Client: My target is the 50S ribosomal protein L7ae from Eubacteriales, or possibly one domain of it.

Its sequence is: MLNKEKAASLLGLAMKAGQVVSGEFSAEKTIRSGKAHLVILSEDASENTRKKFTNMAVWYKVPVTEFLPKADLGRRIGKGERSVAAVTDKNLAEAIKKQLGIQTEA

My starting minibinder, 80 residues long, is: SSEEESESETEEERRRRRRRKRRMVRITLQSARELSREEIRRFRREHGGGGSSEERRRLVRDVRSLVEDHLEIARKILAD

Computed backbone of the complex, before any changes:
Amino acid sequence: MLNKEKAASLLGLAMKAGQVVSGEFSAEKTIRSGKAHLVILSEDASENTRKKFTNMAVWYKVPVTEFLPKADLGRRIGKGERSVAAVTDKNLAEAIKKQLGIQTEA
Amino acid sequence: SSEEESESETEEERRRRRRRKRRMVRITLQSARELSREEIRRFRREHGGGGSSEERRRLVRDVRSLVEDHLEIARKILAD
């Protein structure tokens, strides 16, 4: 199984576990409150959304990555199209990061 | 209103945390099971019910790897 497919499956697992929020309002609230452990931007997010959430994630020191088209991101979490999601469990966030090859600089 | 510092986390809170961990572990292991079945189904579709010895060994390695990854996740959840 490809690493991207493994990461997408882990995202679905995280949603089943109640550890994913999605959409700009919910993701922003979650990042600003310190509950986000990984921010996922869709590969086709608008430039405004990409800049907003990249800047926000950097400011709050939350890892951010681009992963999946909007349709696939939404589908994996049982929603319509989604440009942004946030993972709220540290262990699941780390597992997803590992599959995507994302390393947190110490 | 007593001072129970060593019991600030009540037995009810400990039970709730244990239930949450168990649920997350159950979901994790079920995901491994579902993914394993899908890998086997995909293999059968692609090879008409059988593949070469090398293709079968690859299937076994792939299924083992995804199960091991999920077991590691479950261990980390329980240790948390």
């Amino acid at each position: 199984m490809l690493n991207k497919e493994k990461a997408a499956s882990l995202l679905g697992l995280a949603m089943k576990a109640g550890q994913v929020v999605s959409g700009e309002f919910s993701a922003e609230k979650t990042i600003r409150s310190g509950k986000a452990h990984l921010v996922i931007l869709s590969e086709d997010a608008s430039e405004n959304t990409r800049k907003k959430f990249t800047n926000m994630a950097v400011w709050y020191k939350v890892p951010v990555t681009e992963f999946l088209p909007k349709a696939d991101l939404g589908r994996r979490i049982g929603k319509g199209e989604r440009s942004v999601a946030a993972v709220t469990d540290k262990n699941l966030a780390e597992a997803i990061k590992k599959q995507l090859g994302i390393q947190t600089e110490a | 209103s007593s001072e129970e510092e060593s019991e600030s986390e009540t037995e009810e809170e400990r039970r709730r945390r244990r239930r949450r961990k168990r649920r997350m572990v159950r979901i994790t292991l079920q995901s491994a099971r579902e993914l394993s079945r899908e890998e086997i189904r995909r293999f059968r579709r692609e090879h008409g019910g059988g593949g070469s010895s090398e293709e079968r060994r690859r299937l076994v390695r792939d299924v083992r790897s995804l199960v091991e990854d999920h077991l590691e996740i479950a261990r980390k959840i329980l240790a948390d």

Where does it sit on the target?

Consultant: The site is mostly helical, taking in the target's E5, K6, S9, L10, L13, K16 and A17 along with K90, N91, L92 and A95. Loops contribute M1, Q19 and D89. Every structure and effect I describe comes from a computed prediction of the interface, with nothing measured.

From the binder's second helix, I27, T28 and S31 gather around target L13, with I27 also reaching K16 and A17. Binder M24 rests against target Q19 and D89, R23 hydrogen bonds to the backbone of target A17, and E34 forms a salt bridge with target K16. From the third helix, D69 pairs with target K6, while I73 and I77 lie against target A95 and N91, respectively. The binder's last residue, D80, makes a salt bridge to target K90 and a hydrogen bond to N91, but sits near the similarly charged D89.

Client: The first mutant has R to K at position 20 and D to A at position 62. How does it fare?

Consultant: The predicted effect is positive. On the second helix, R20 has no lasting contact, while K20 just grazes target Q19. On the third, D62 brushes target M1, and alanine gives up that touch along with the negative charge. Such faint contacts do not explain the gain. Both mutations carry forward into the parent, meaning the best design so far, on which each new mutant is built.

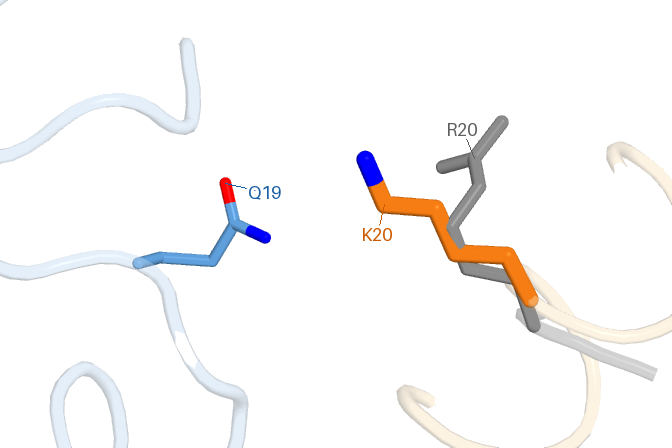
R to K at binder position 20 near target Q19, with the old side chain gray, the new one orange and target residues blue. In every panel, a dashed line is a polar contact in that particular model; the text goes by what most predictions agree on, which may be fewer bonds.

Client: What about L to V at position 35 with L to R at position 71?

Consultant: This pair has a positive predicted effect and becomes the parent. On the second helix, L35 lies against target S9, whereas the shorter valine only skims M1 and S9. Position 71, on the third helix, makes no consistent contact either way. Elsewhere, binder L66 gains packing against target K6, so the helices may settle a little differently, though neither mutation can take the credit alone.

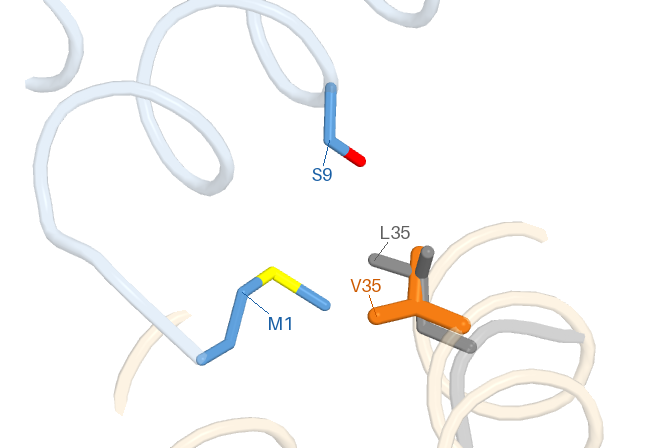
L to V at binder position 35, with target M1 and S9.

Client: And M to I at position 24?

Consultant: The predicted effect is strongly negative. Methionine reaches target Q19 and D89, while isoleucine keeps Q19 but trades D89 for A17. The parent's contact between binder K76 and target N91 also disappears. A long, flexible side chain probably spans this spot better than a short, branched one.

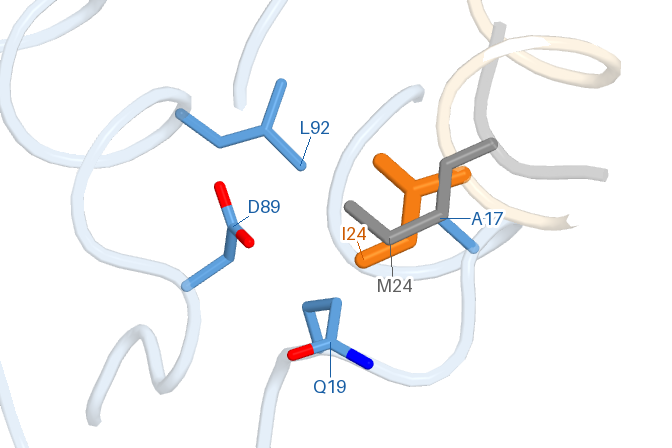
M to I at binder position 24, among target A17, Q19, D89 and L92.

Client: What does E to V at position 39 do?

Consultant: It has a large negative predicted effect. E39, on the second helix, only brushes target M1, yet with valine the binder has no reliable placement. That light contact does not account for the loss, although valine's poor fit to helices might contribute.

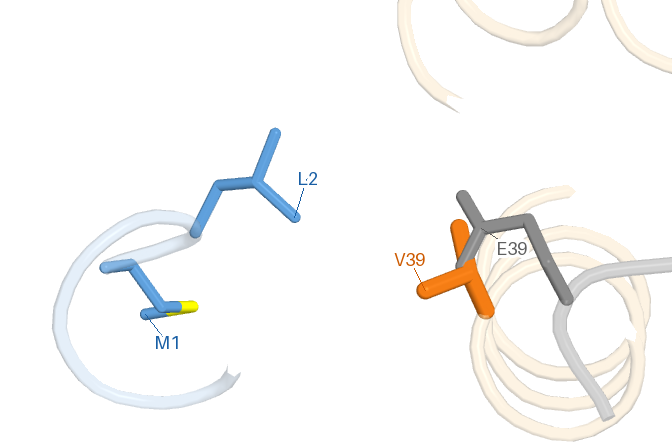
E to V at binder position 39, beside target M1 and L2.

Client: Suppose I combine I to T at position 27 with R to F at position 42.

Consultant: Expect a strongly negative effect. In the parent, I27 leans on target K16, and R42, farther along the second helix, grazes target M1. The mutant cannot be positioned with confidence. It loses both nonpolar surface at 27 and charge at 42, and this pair cannot tell us which matters.

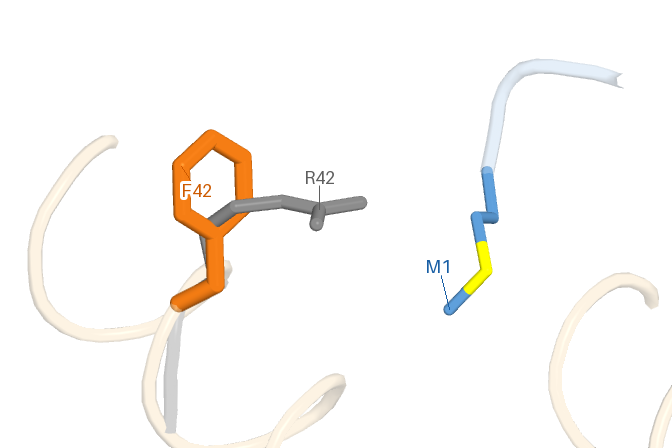
R to F at binder position 42 near target M1, with the mutant laid onto the parent's pose.

Client: How about T to I at position 28 with V to Q at position 35?

Consultant: Here the predicted effect is negative. Isoleucine stays against target L13, as threonine does, and glutamine turns valine's light touches into a hydrogen bond with target S9. However, binder S31 loses its packing with target L13, and binder L66 with target K6. The new bond apparently does not repay those losses.

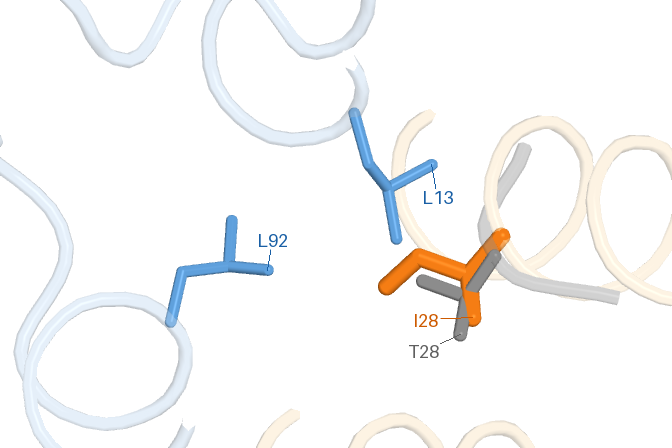
T to I at binder position 28, with target L13 and L92.

Client: And T to F at position 28 with V to I at position 35?

Consultant: The effect is predicted to be strongly negative. The parent has T28 against target L13 and V35 just reaching target M1 and S9, but no dependable arrangement emerges for the mutant. Both side chains grow, so crowding is plausible, without either being singled out.

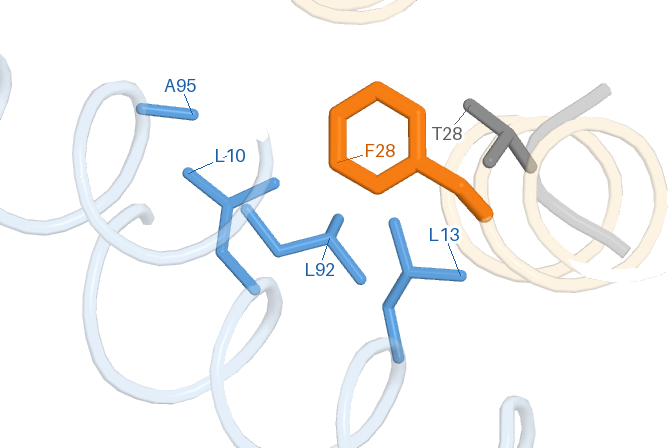
T to F at binder position 28, overlaid on the parent's pose with target L10, L13, L92 and A95.

Client: What happens with I to K at position 27 and L to D at position 66?

Consultant: Together they have a large negative predicted effect. I27 normally meets target K16, and L66, on the third helix, covers target M1 and K6. With both made charged, the binder's position becomes uncertain. Lysine has a long hydrocarbon stem, so these target lysines may be serving as nonpolar packing surfaces.

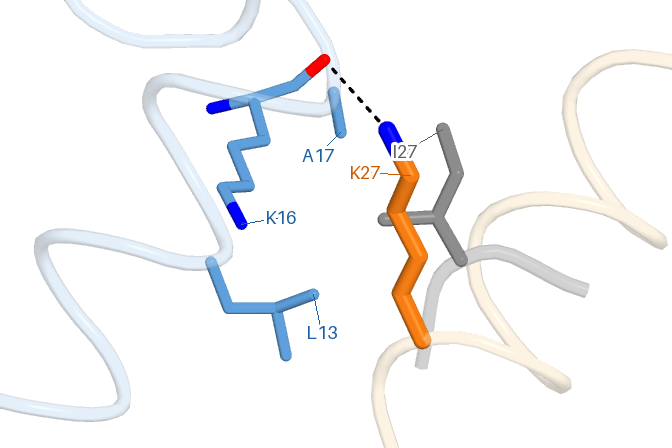
I to K at binder position 27, facing target L13, K16 and A17.

Client: What about E to M at position 39?

Consultant: Its predicted effect is sharply negative. Glutamate's faint touch on target M1 gives way to a complex with no trustworthy geometry. Methionine suits helices well, so helix preference cannot explain both this and the valine result. Losing the charge may matter, but the contacts do not show how.

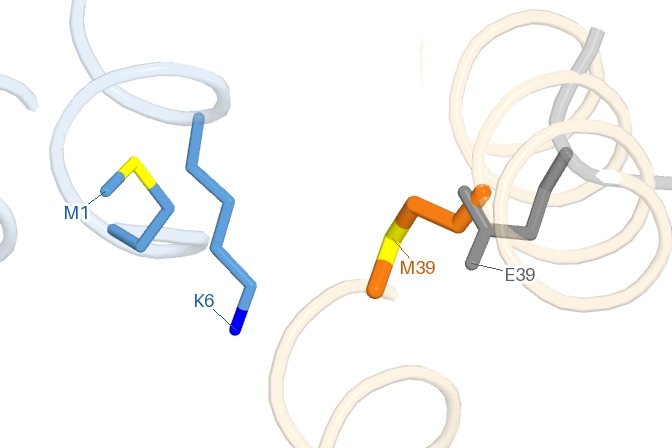
E to M at binder position 39, near target M1 and K6.

Client: And I to D at position 27?

Consultant: The prediction is a strongly negative effect. Isoleucine lies along target K16, and although aspartate could in principle pair with that lysine, the binder finds no convincing placement. This single mutation suggests that nonpolar packing counts for more here than an opposite charge.

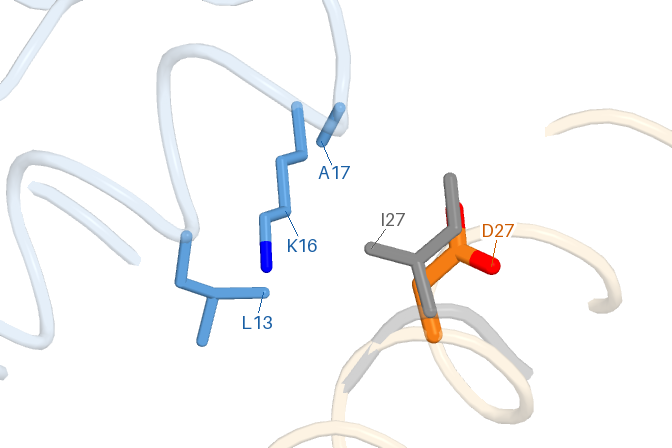
I to D at binder position 27, placed on the parent's pose beside target L13, K16 and A17.

Client: How does R to F at position 42 do alone?

Consultant: Even alone, its predicted effect is heavily negative. Arginine only skims target M1, yet phenylalanine leaves the binding arrangement unresolved, which that contact hardly explains. This mutation could therefore account for the earlier pair's result, leaving the effect of threonine at 27 unknown.

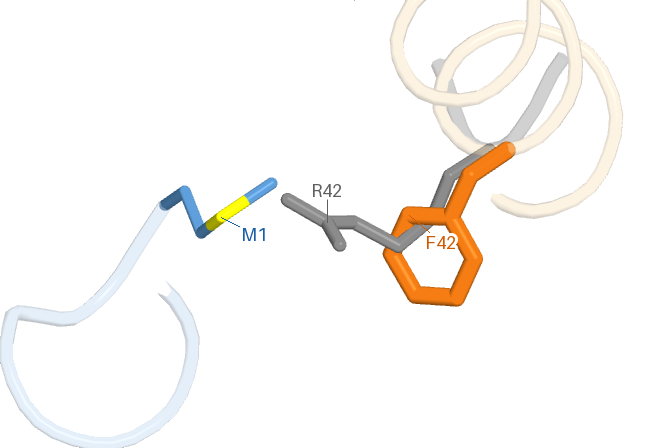
R to F at binder position 42, superimposed on the parent's pose next to target M1.

Client: What does S to L at position 31 give?

Consultant: A large negative predicted effect. Serine sits against target L13, and leucine might seem a natural partner for it, but the mutant cannot be placed reliably. With the target's polar S9 and K16 also nearby, a purely hydrocarbon side chain may be a poor match.

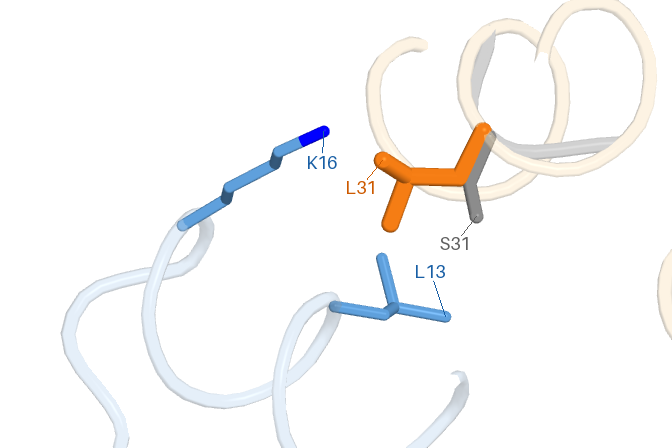
S to L at binder position 31, laid onto the parent's pose with target L13 and K16.

Client: Consider E to D at position 39 with D to N at position 80.

Consultant: The predicted effect is strongly negative, conservative as both mutations look. In the parent, E39 grazes target M1 and the terminal D80 hydrogen bonds to target N91. One mutation shortens a side chain and the other removes a charge. The resulting complex is too uncertain to read, and either could be responsible.

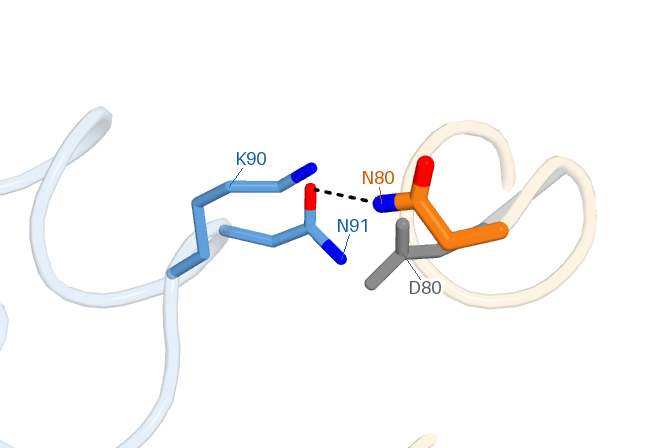
D to N at binder position 80, with target K90 and N91.

Client: What about M to N at position 24 with R to L at position 42?

Consultant: That combination has a severely negative predicted effect. It replaces the methionine lying against target Q19 and D89 with a shorter, polar residue, and removes the binder's positive charge near target M1. No clear pose results. This agrees with the single mutations at both positions, without dividing the blame.

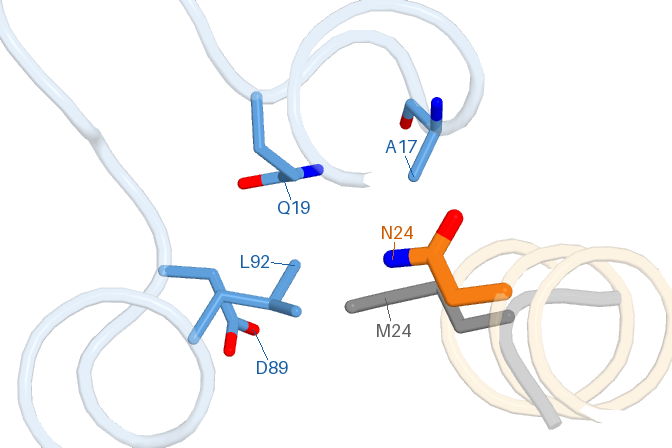
M to N at binder position 24, among target A17, Q19, D89 and L92.

Client: And I to D at position 27 with E to Y at position 72?

Consultant: A strongly negative effect is predicted. The binder adopts a different pose, in which D27 has no stable contact to replace isoleucine's with target K16. On the third helix, E72 has no regular partner, whereas tyrosine hydrogen bonds to target D89 and N91 and rests against both and L92. Attractive local contacts can evidently accompany a poorer interface overall.

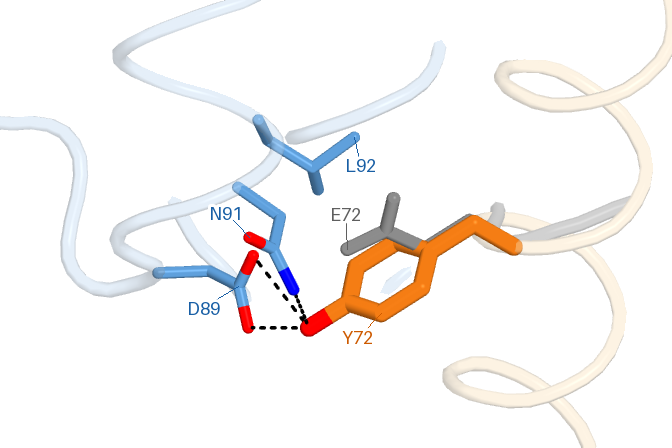
E to Y at binder position 72 near target D89, N91 and L92, with the parent laid onto the mutant's pose.

Client: What if two mutations are reversed, with K to R at position 20 and R to L at position 71?

Consultant: The predicted effect is about neutral, and the parent keeps K20 and R71. Neither position holds a lasting contact before or after in this comparison, though binder D80 comes close to the like charge of target D89. By inference, the earlier gains may owe more to A62 and V35.

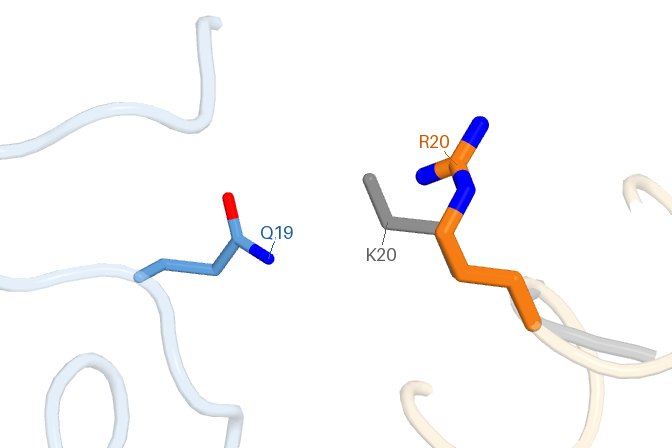
K to R at binder position 20, near target Q19.

Client: How about M to A at position 24 with I to V at position 73?

Consultant: Their predicted effect is negative by a wide margin. M24 reaches target Q19 and D89 from the second helix, and I73 meets target A95 from the third. Trimming both leaves no well-defined complex, perhaps because the smaller side chains cannot fill the space between the proteins.

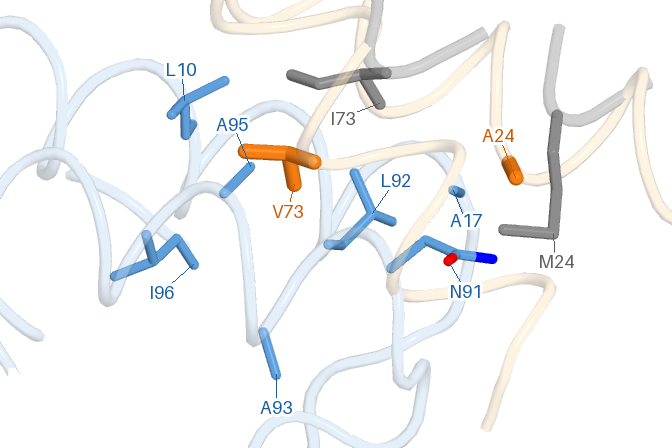
M to A at binder position 24 and I to V at position 73, on the parent's pose with target residues including A17, L92 and A95.

Client: And L to F at position 66?

Consultant: This gives a large negative predicted effect. Leucine fits against target M1 and K6, while phenylalanine leaves the binder's placement in doubt. Both are hydrophobic, so the size or flat shape of the ring is the likelier problem.

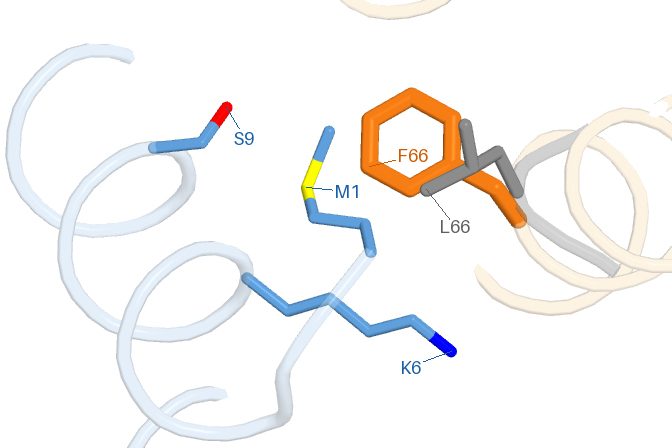
L to F at binder position 66, overlaid on the parent's pose with target M1, K6 and S9.

Client: What does S to H at position 31 do?

Consultant: The predicted effect is positive, and this mutant becomes the parent. Histidine keeps serine's packing against target L13 and adds hydrogen bonds to target K16 and to both the side chain and backbone of S9. Its ring seems to combine reach with polarity, where serine is short and leucine's side chain cannot hydrogen bond. The gain comes even though binder L66 loses contact with target K6 and binder D80 approaches target D89.

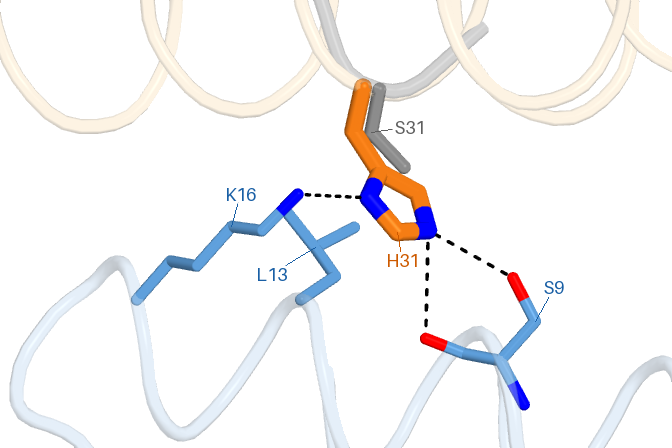
S to H at binder position 31, with target S9, L13 and K16.

Client: Which design is best overall?

Consultant: It is that histidine mutant: SSEEESESETEEERRRRRRKKRRMVRITLQHAREVSREEIRRFRREHGGGGSSEERRRLVRAVRSLVEDHREIARKILAD

It carries R to K at position 20, S to H at position 31, L to V at position 35, D to A at position 62 and L to R at position 71. Relative to the start, their combined predicted effect is strongly positive, and the interface is modelled with confidence.

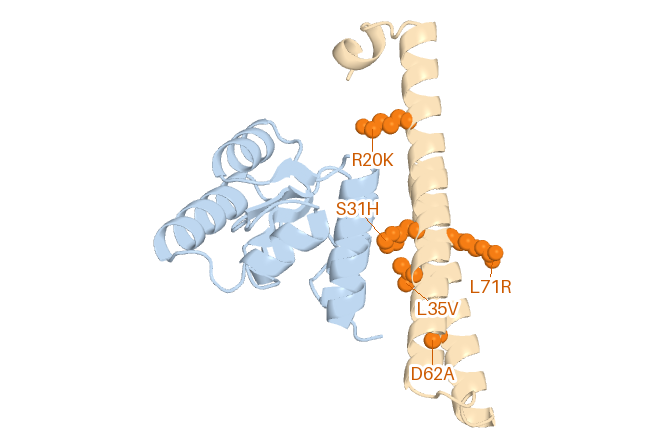
The whole final complex, with the target pale blue, the binder pale orange and side chains that differ from the start as orange spheres.

Client: So what does this target want from a binder?

Consultant: The predictions favor two helices that combine close packing with well-placed polar groups. On the binder's second helix, that means a long, flexible M24 against target D89, a nonpolar I27 along target K16, a compact T28 on target L13, and a histidine at 31 that both packs and hydrogen bonds. Binder E34 and R42 add salt bridges to target K16 and E5, respectively, in the final design.

On the third helix, they favor aliphatic side chains, with L66 on target M1 and I73 on target A95, while K76 and I77 lie against target N91. The terminal D80 pairs with target K90, despite the nearby D89.

The predictions argue against aspartate at binder position 27, leucine at 31, phenylalanine at 42 or 66, and shorter side chains at 24. Larger residues at 28 and 35 also look unfavorable, though only paired mutations support that. They also favor keeping E39, whose replacement is costly even though it scarcely reaches the target.